# Reading a Minibinder Interface, One Mutation at a Time

The target is a nucleotidyltransferase domain-containing protein from Terribacillus.

Target sequence: MHQAALDSLVDILANEKEVNAVFVKGSFGRGEQDPYSDIDLYCLVEEHNLNNFLAKRLPLLSKYKDVLYSEELFIIAPQLIIVYNDFLHVDLFTVTEKTFKQSDHFRVLYDPDQLLDQFKGTQKLTMTDEEYGNQIIDLTWFLFQYRKAALKENSAWAAAMLQQVTDPLSRMLLHHYAPDRAQLGLKRAE

Starting minibinder: SERMEELQEELEELFERFEKALEELYEARKNGDKEKEKAAEKELTEITDEMLEVNLEIAEEYFN

Predicted starting complex, target first:
């Protein structure tokens, strides 16, 4: 069910001239999706096309199915939240080469010019011992900062720290499970 | 090590609770439900305090 939706959304996006590449993160990036998984979909566009593409997002994704709900957000990157009439939840993120360089793990679905190849070193499935140790330190620091922000009842600061906690936390968990996950990959059929 | 495996499992369970609490916070803010927002923030504080304790043990195991 969700794979067919993903394929259709990729085809829609790949037909747009502003879209240079399409990729996924999260459970679909790791092949861990279940029937309730959100689709975390990413488009790579050039900087000069960004504003034009952002205006097209909802019309484009509406080509797949009727939309029950949509919301535009900008926390780290421009994000469009869509819930379709079959209750499929899609998050569409729009990035450029500047913002992508700090991206986590991803799986490429469309990249005819191989633009994402330059970022392969930033998404290694395993981390070095030094890199893993840095995540432990970062997680410790951001948890302390969140605790302070929460005690001061500073909602904006607390929200910022919650975002900062997610990255090192997820990287530490992936480091621990990456060998098992790599062996299971996309070959695991249910 | 066996202790590191236990700590990682604890951290994974905390991450699952963390993700659920974040969804609750997001929904409460979207709906303007201040009571649920406060409850989710309280839950997130409890989860992050537990994460800190687990992560400090992970740090001790890893760096020593």
């Amino acid at each position: 069910m969700h794979q067919a939706a993903l394929d259709s959304l990729v085809d829609i996006l790949a037909n747009e001239k502003e879209v240079n590449a399409v990729f996924v993160k999260g459970s679909f990036g790791r092949g861990e999706q279940d029937p309730y998984s959100d689709i975390d979909l990413y488009c790579l566009v050039e900087e000069h096309n960004l504003n034009n593409f952002l205006a097209k997002r909802l019309p484009l994704l509406s080509k797949y199915k009727d939309v029950l709900y949509s919301e535009e957000l900008f926390i780290i990157a421009p994000q469009l939240i869509i819930v379709y009439n079959d209750f499929l939840h899609v998050d569409l993120f729009t990035v450029t080469e500047k913002t992508f360089k700090q991206s986590d793990h991803f799986r490429v679905l469309y990249d005819p010019d191989q633009l994402l190849d330059q970022f392969k070193g930033t998404q290694k499935l395993t981390m070095t011992d030094e890199e893993y140790g840095n995540q432990i330190i970062d997680l410790t620091w951001f948890l302390f900062q969140y605790r302070k922000a929460a005690l001061k009842e500073n909602s904006a600061w607390a929200a910022a720290m919650l975002q900062q906690v997610t990255d090192p936390l997820s990287r530490m968990l992936l480091h621990h499970y990456a060998p098992d996950r790599a062996q299971l990959g996309l070959k695991r059929a249910e | 090590s066996e202790r590191m495996e236990e700590l990682q499992e604890e951290l994974e369970e905390l991450f699952e609770r963390f993700e659920k609490a974040l969804e609750e916070l997001y929904e409460a803010r979207k709906n303007g439900d201040k009571e649920k927002e406060k409850a989710a923030e309280k839950e997130l504080t409890e989860i992050t305090d537990e994460m800190l304790e687990v992560n400090l043990e992970i740090a001790e195991e890893y760096f020593n």

Every structure and every binding outcome described here is computed from models, and none has been tested in the laboratory.

## 1. K30N

The template is the design each candidate is built from, and for now it is the starting minibinder. What happens when K30, late in the binder's helix 1, becomes asparagine? The mutation K30N removes a long, positively charged side chain that has no lasting contact with the target.

The candidate is about as good a predicted binder as the template, which stays unchanged. N30 finds no lasting contact either. A position that doesn't engage the target probably has little influence on binding, whichever of these two residues fills it.

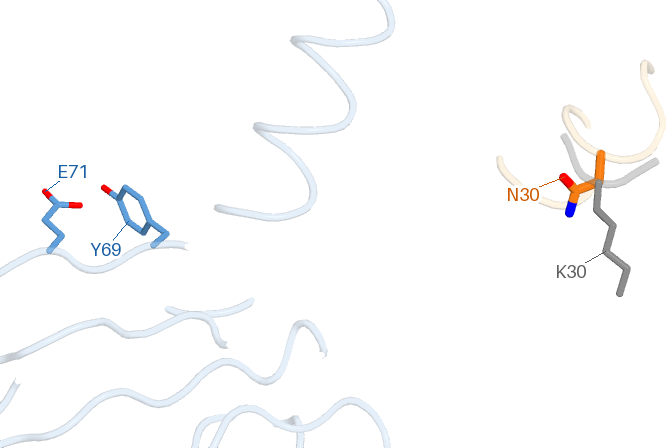
K30N on the binder, with the old side chain gray, the new one orange and target residues Y69 and E71 blue. The close-ups each come from a single predicted structure, whose polar contacts are dashed; the discussion ignores those that don't recur across predictions.

## 2. L44F and L56F

Could helix 2 use more aromatic bulk? This candidate carries two mutations, L44F and L56F. In the template, L44 lightly meets the target's Y146 and L162, while L56 grazes the target's T140.

It is a poorer predicted binder, so both leucines stay. The model no longer settles on a clear placement, so there are no new contacts to read. Phenylalanine is larger than leucine, and the added size may be hard to fit at one or both positions. The pair can't be separated here.

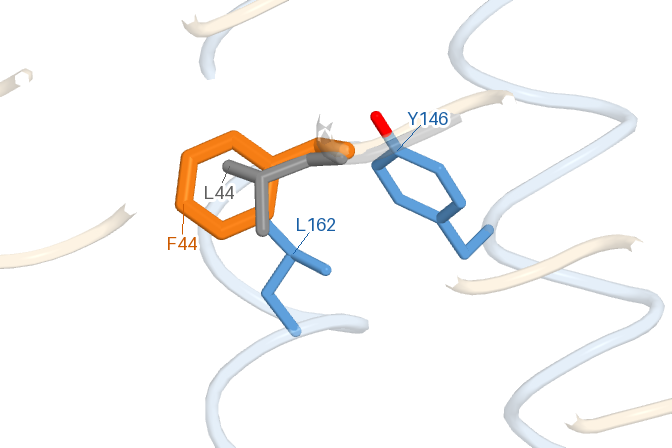
The L44F mutation on the binder, shown with target residues Y146 and L162.

## 3. L44N

What if L44 changes alone, and to something polar rather than something larger? L44N puts an amide where a greasy side chain lightly meets the target's Y146 and L162.

This candidate, too, is a poorer predicted binder, and the template keeps L44. The binding pose becomes uncertain, so N44 can't be assigned any contacts. With only one mutation in play, the result belongs to this position: a polar asparagine is likely a weak match for a neighbor as greasy as L162.

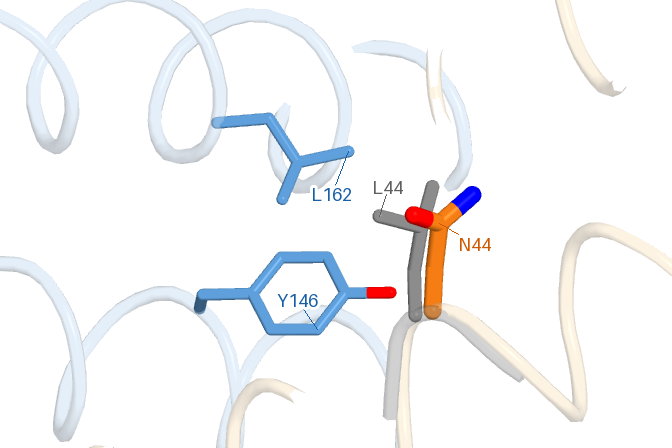
The L44N mutation on the binder, shown with target residues Y146 and L162.

## 4. L52V

How much can a single, conservative trim matter? L52, in helix 2, rests against the target's T140 and L143. The mutation L52V keeps the side chain greasy but makes it smaller.

The candidate is a far poorer predicted binder, and L52 stays. The model can't place V52 reliably against the target. Since greasiness is preserved, the likely problem is lost size: valine may not fill the space that leucine does beside T140 and L143.

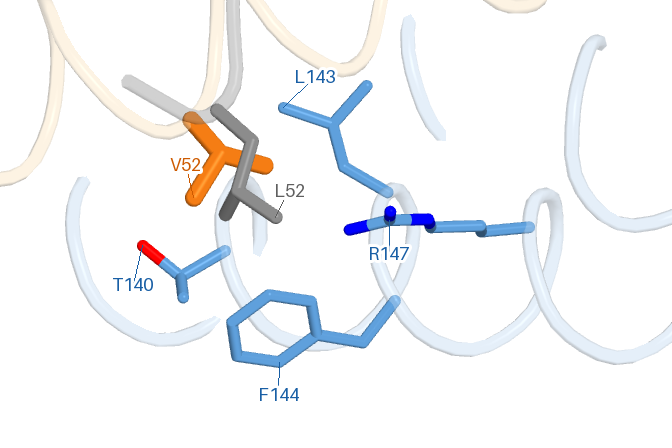
The L52V mutation on the binder, shown with target residues T140, L143, F144 and R147.

## 5. L22F and L44Y

Can aromatic residues on both helices work together? L22F enlarges a helix 1 side chain that sits against the target's L162. L44Y changes the helix 2 leucine that lightly meets Y146 and the same L162.

Together they make a far poorer predicted binder, and neither is carried forward. No dependable arrangement of F22 or Y44 emerges. Two larger side chains near L162 may crowd one another, but this candidate can't say whether one mutation or the combination is at fault.

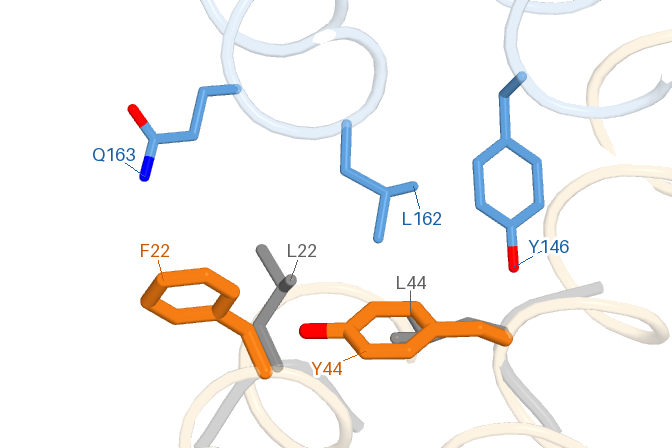
The L44Y and L22F mutations on the binder, shown with target residues Y146, L162 and Q163.

## 6. D49F

What does a charged residue contribute in the middle of helix 2? In the template, D49 forms a salt bridge with the target's R147. The mutation D49F replaces the negative charge with a neutral aromatic ring.

The result is a far poorer predicted binder, so D49 remains. The model gives no trustworthy position for F49. The likely reason is simple: phenylalanine can't form a salt bridge, which leaves the positive charge of R147 without its partner.

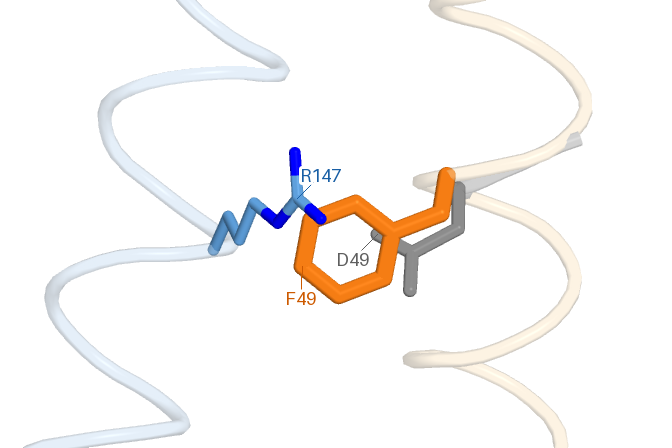
The D49F mutation, laid onto the earlier design's pose, shown with target residue R147.

## 7. E12H, F18L, T45I and N55K

What happens when four contact positions change at once? On helix 1, E12H alters a residue that hydrogen-bonds to the target's Y177 and rests against it, and F18L shrinks a ring lying against L162 and V165. On helix 2, T45I changes a residue that brushes Y146 and A150. N55K replaces an asparagine that hydrogen-bonds to the backbone of I136 and to T140, and also touches L139.

The candidate is a far poorer predicted binder, and all four mutations are dropped. The modeled complex is too uncertain to show new contacts. Losing the hydrogen bonds of E12 and N55 could plausibly contribute, but nothing here isolates any one change.

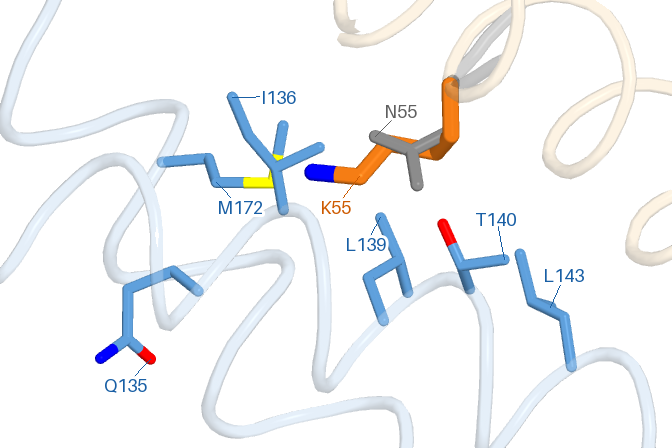
The N55K mutation, laid onto the earlier design's pose, shown with target residues Q135, I136, L139, T140, L143 and M172.

## 8. E9D, F18L, Y26F and F63Y

Is a hydroxyl group useful at the end of helix 2? F63Y adds one to a ring that lies against the target's G133, I136 and I137. Three helix 1 mutations accompany it: E9D, where E9 skims Y177; F18L, where F18 rests on L162 and V165; and Y26F, at a position without a lasting target contact.

The candidate is a poorer predicted binder, and the template doesn't change. This time the contacts can be read. D9 gains a hydrogen bond to Y177, and Y63 gains one to the backbone of G133. However, Y63 loses its greasy contacts, L18 only grazes L169, and the unchanged Y62 no longer rests on D129. The new hydrogen bonds probably don't make up for the lost greasy contact.

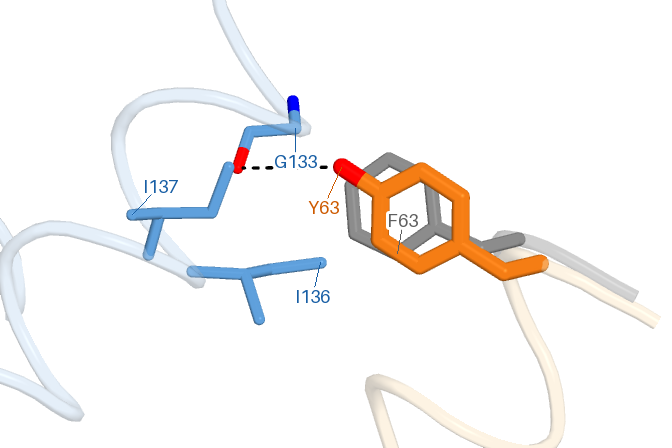
The F63Y mutation on the binder, shown with target residues G133, I136 and I137.

## 9. Y62L

Does Y62 matter for its ring, its polar group, or simply its bulk? This helix 2 tyrosine hydrogen-bonds to the backbone of the target's D129 and lies against D129, Y132, G133 and I136. Y62L keeps a greasy side chain but removes both the ring and the hydroxyl.

It is a far poorer predicted binder, and Y62 stays in the template. No clear pose remains in which to place L62. Leucine's side chain can't hydrogen-bond, so the link to D129 is a likely loss.

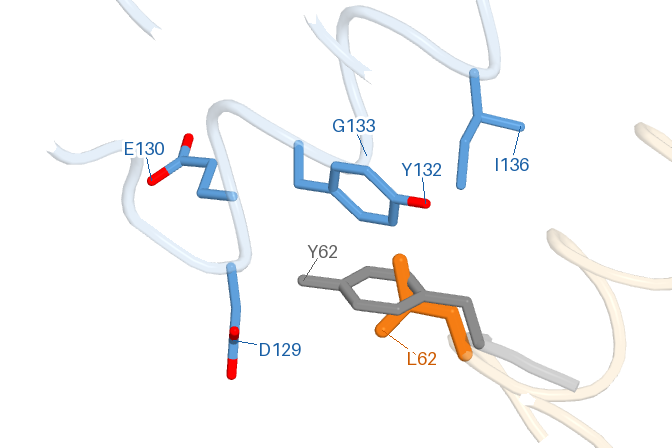
The Y62L mutation on the binder, shown with target residues D129, E130, Y132, G133 and I136.

## 10. F18H, L52K, N55I and Y62F

What if polar and greasy residues trade places across the interface? F18H and L52K put polar side chains where greasy ones meet L162 and V165, and T140 and L143. N55I and Y62F do the reverse, at residues that hydrogen-bond to I136 and T140, and to D129.

The candidate is a far poorer predicted binder, and none of the four mutations is kept. Its pose is unresolved, so the new side chains can't be matched to partners. The swaps likely set greasy surfaces against polar groups, though their separate costs remain unknown.

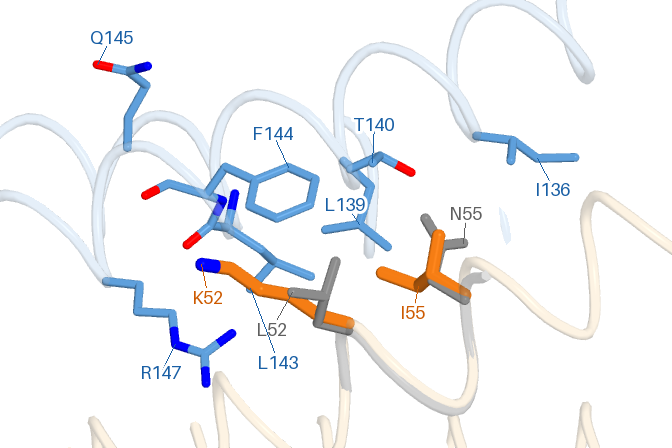
The N55I and L52K mutations, laid onto the earlier design's pose, shown with target residues I136, L139, T140, L143, F144, Q145 and R147.

## 11. Y62H

Could a smaller, polar aromatic ring serve at position 62? Y62H exchanges the tyrosine that hydrogen-bonds to the backbone of D129 and touches D129, Y132, G133 and I136 for a histidine.

This candidate is a better predicted binder and becomes the new template, carrying H62 forward. H62 keeps the hydrogen bond to the backbone of D129 and still lies against D129, Y132 and I136, though not G133. That retained polar contact probably explains why histidine is accepted. The contacts don't show why it surpasses tyrosine.

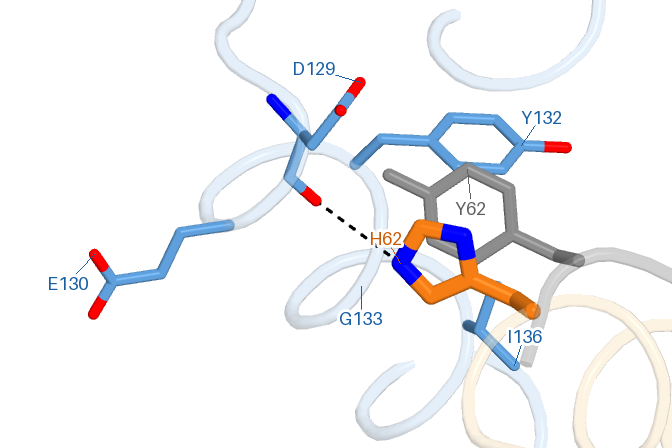
The Y62H mutation on the binder, shown with target residues D129, E130, Y132, G133 and I136.

## 12. L11W and F63H

Can the new template accept a larger ring on one helix and a more polar one on the other? L11W changes a helix 1 leucine that rests on the target's L169 and L173. F63H changes the helix 2 phenylalanine lying against G133, I136 and I137.

It is a far poorer predicted binder, so L11 and F63 stay. Neither new ring can be placed with any certainty. Tryptophan may be too large for its site, or histidine too polar for its own; the pairing leaves both possibilities open.

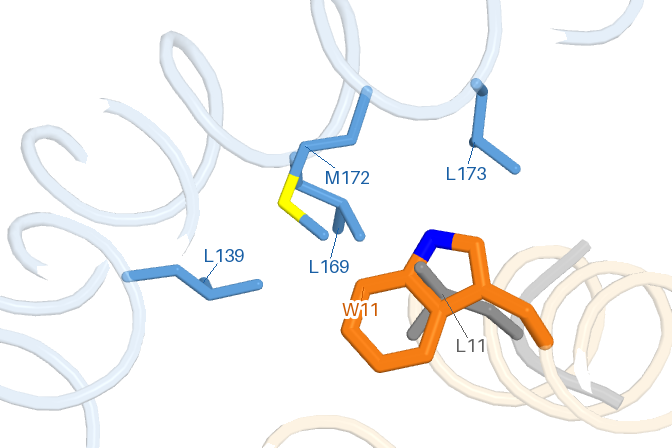
The L11W mutation on the binder, shown with target residues L139, L169, M172 and L173.

## 13. E5D, L22F, R29L and E41S

Can several modest contacts be retuned together? On helix 1, E5D shortens an acid resting on the target's H176, L22F enlarges a side chain resting on L162, and R29L removes a charge near S155 and A159. On helix 2, E41S shortens a residue that skims Y146.

The candidate is a better predicted binder, and all four mutations join H62 in the template. D5 now hydrogen-bonds to H176 while still touching it. F22 reaches Q163 as well as L162, and the backbone of S41 hydrogen-bonds to Y146. L29 stays a light neighbor of S155 and A159. Elsewhere, F15 gains contact with S170, F18 with T166, and L44 a firmer one with L162. The broader contact likely helps, but no single mutation can claim the gain.

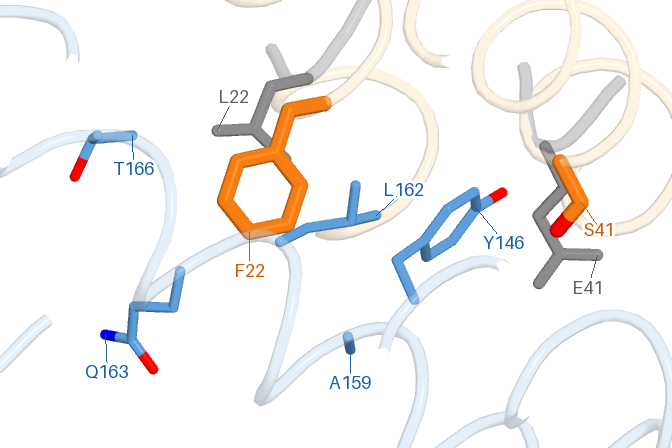
The L22F and E41S mutations on the binder, shown with target residues Y146, A159, L162, Q163 and T166.

## 14. Q8E, E9V, L44V and F63Y

What if one hydrogen-bonding residue gains a charge while three other positions shift? Q8E alters a helix 1 residue that hydrogen-bonds to the target's Y132 and rests on H176. E9V makes a light neighbor of Y177 greasy. L44V trims the residue against L162, and F63Y again adds a hydroxyl beside G133, I136 and I137.

This is a poorer predicted binder, and the template stays as it is. E8 keeps both of Q8's contacts, V9 still skims Y177, and V44 touches Y146 as well as L162. Y63 trades its greasy contacts for a hydrogen bond to the backbone of G133, and D5 loses its hydrogen bond to H176. Those losses may outweigh the gain at V44, although the mutations can't be ranked individually.

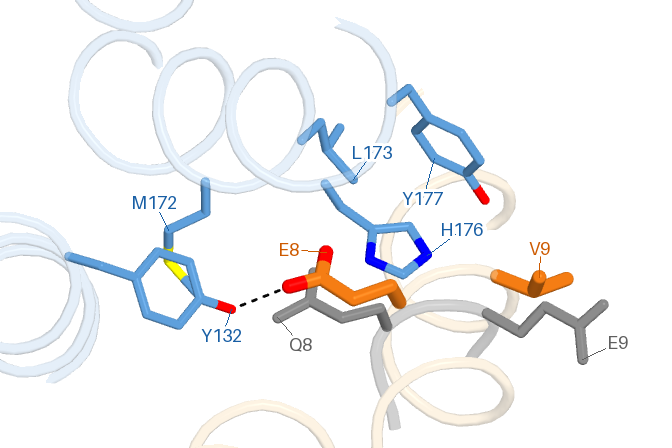
The Q8E and E9V mutations on the binder, shown with target residues Y132, M172, L173, H176 and Y177.

## 15. E9T, L25V, L44I and F63Y

Are small changes in side-chain shape harmless? E9T changes a light neighbor of Y177, and L25V trims a residue grazing L162. L44I reshapes the leucine against L162 without changing its greasy character. F63Y once more modifies the ring beside G133, I136 and I137.

The candidate is a far poorer predicted binder, and nothing is carried forward. T9 and I44 keep their neighbors, but V25 loses its light contact, and Y63 has only the hydrogen bond to the backbone of G133. The unchanged F15 lets go of S170, and F18 of V165 and T166. Reduced greasy contact is a plausible cause, shared among the mutations in unknown proportions.

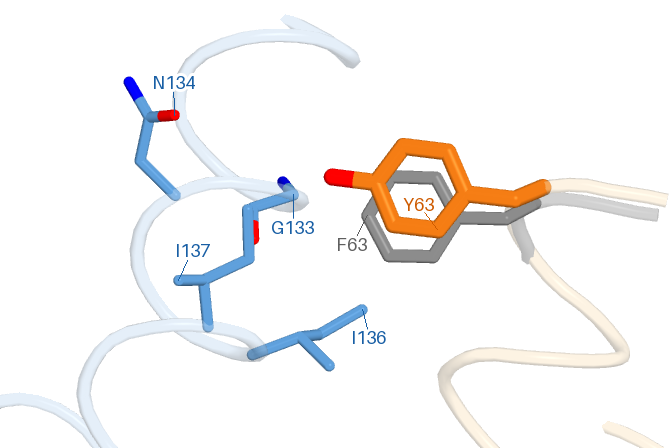
The F63Y mutation on the binder, shown with target residues G133, N134, I136 and I137.

## 16. L44Y

How does tyrosine fare at position 44 on its own, now that F22 is already in the template? L44Y replaces the leucine resting against the target's L162 with a larger, more polar ring.

It is a poorer predicted binder, and L44 stays. Y44 does hold on to L162, but F22 loses both L162 and Q163, and F15 loses S170. The larger tyrosine may be displacing F22 from their shared neighbor.

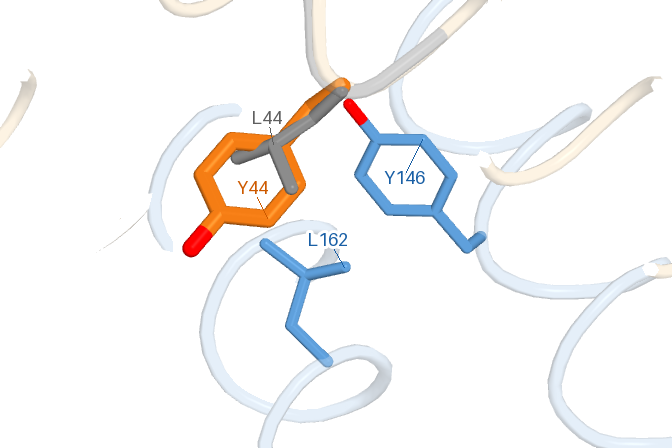
The L44Y mutation on the binder, shown with target residues Y146 and L162.

## 17. Q8M and F15D

Can helix 1 trade polar for greasy at one position and greasy for charged at another? Q8M replaces the glutamine that hydrogen-bonds to Y132 and rests on H176. F15D replaces a ring lying against L169, S170 and L173 with a small acid.

The candidate is a better predicted binder, and both mutations enter the template. M8 gives up the hydrogen bond to Y132 but now lies against M172, L173 and H176. D15 still touches L169 and L173, though not S170. Greasy M8 is a natural match for M172 and L173. The contacts don't explain why an acid is acceptable beside leucines, and the two effects remain unseparated.

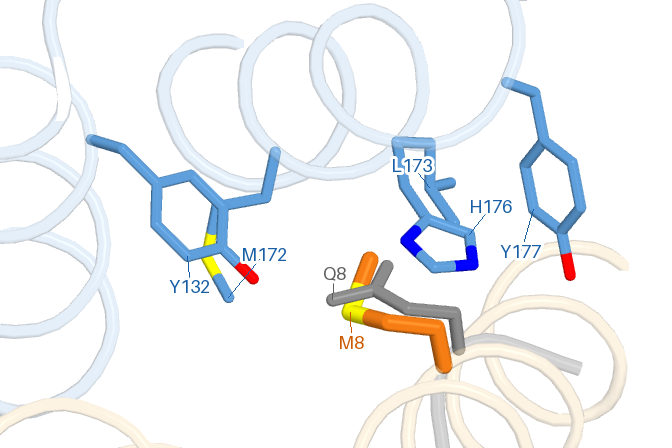
The Q8M mutation on the binder, shown with target residues Y132, M172, L173, H176 and Y177.

## 18. F22H and L25N

Does the region around L162 need to be so greasy? F22H replaces a ring that touches the target's L162, Q163 and T166. L25N changes a leucine that only grazes L162.

The candidate is about as good a predicted binder as the template, so F22 and L25 stay. H22 keeps L162 but loses Q163 and T166, while N25 still grazes L162. The narrower contact has no visible cost in the prediction, and the contacts don't say why.

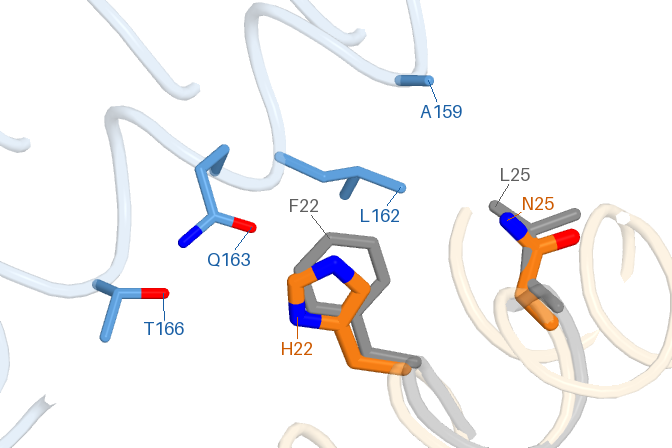
The F22H and L25N mutations on the binder, shown with target residues A159, L162, Q163 and T166.

## What this target wants from a binder

The best design overall is the template after Q8M and F15D. It combines them with Y62H, E5D, L22F, R29L and E41S, and it is a far better predicted binder than the starting minibinder.

Final design: SERMDELMEELEELDERFEKAFEELYEALKNGDKEKEKAASKELTEITDEMLEVNLEIAEEHFN

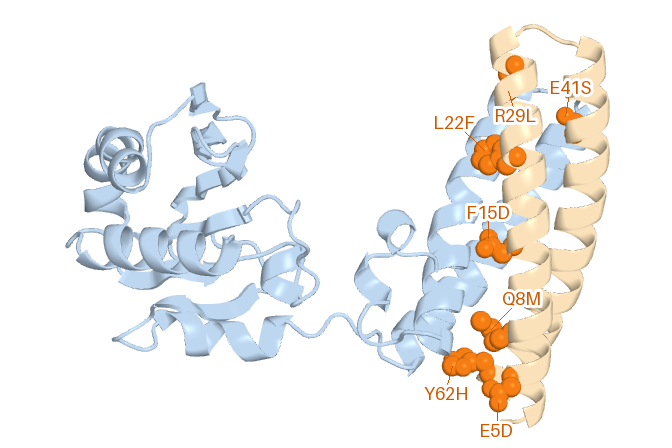
The whole final complex, with the target pale blue, the binder pale orange, and the side chains that differ from the start shown as orange spheres.

The predictions favor a mostly greasy interface, fixed in place by a few well-matched polar contacts. The clearest lessons come from mutations tested alone. Position 52 favors leucine against T140 and L143, since even valine is far poorer. Position 49 favors an acid facing R147, and an aromatic replacement should be avoided. Position 62 favors a ring that can hydrogen-bond to the backbone of D129: histidine is predicted to do better than tyrosine, and leucine much worse. Position 44 favors leucine near L162, with asparagine and tyrosine both poorer.

Other lessons are less certain because the mutations came in groups. Phenylalanine looks preferable at position 63, beside G133, I136 and I137, as every candidate with tyrosine or histidine there is poorer. Phenylalanine at 18, against L162, V165 and T166, and asparagine at 55, bonded to I136 and T140, also appear worth keeping. Methionine at 8 suits the greasy patch of M172 and L173, but it was tested only alongside D15.

Position 22 is more forgiving. Phenylalanine appears there in both a better and a far poorer candidate, and histidine, paired with N25, changes little. Position 30, away from the target, seems free to vary. For a new binder, the predictions favor preserving the greasy core and the partners of R147 and D129 first, then adjusting the edges.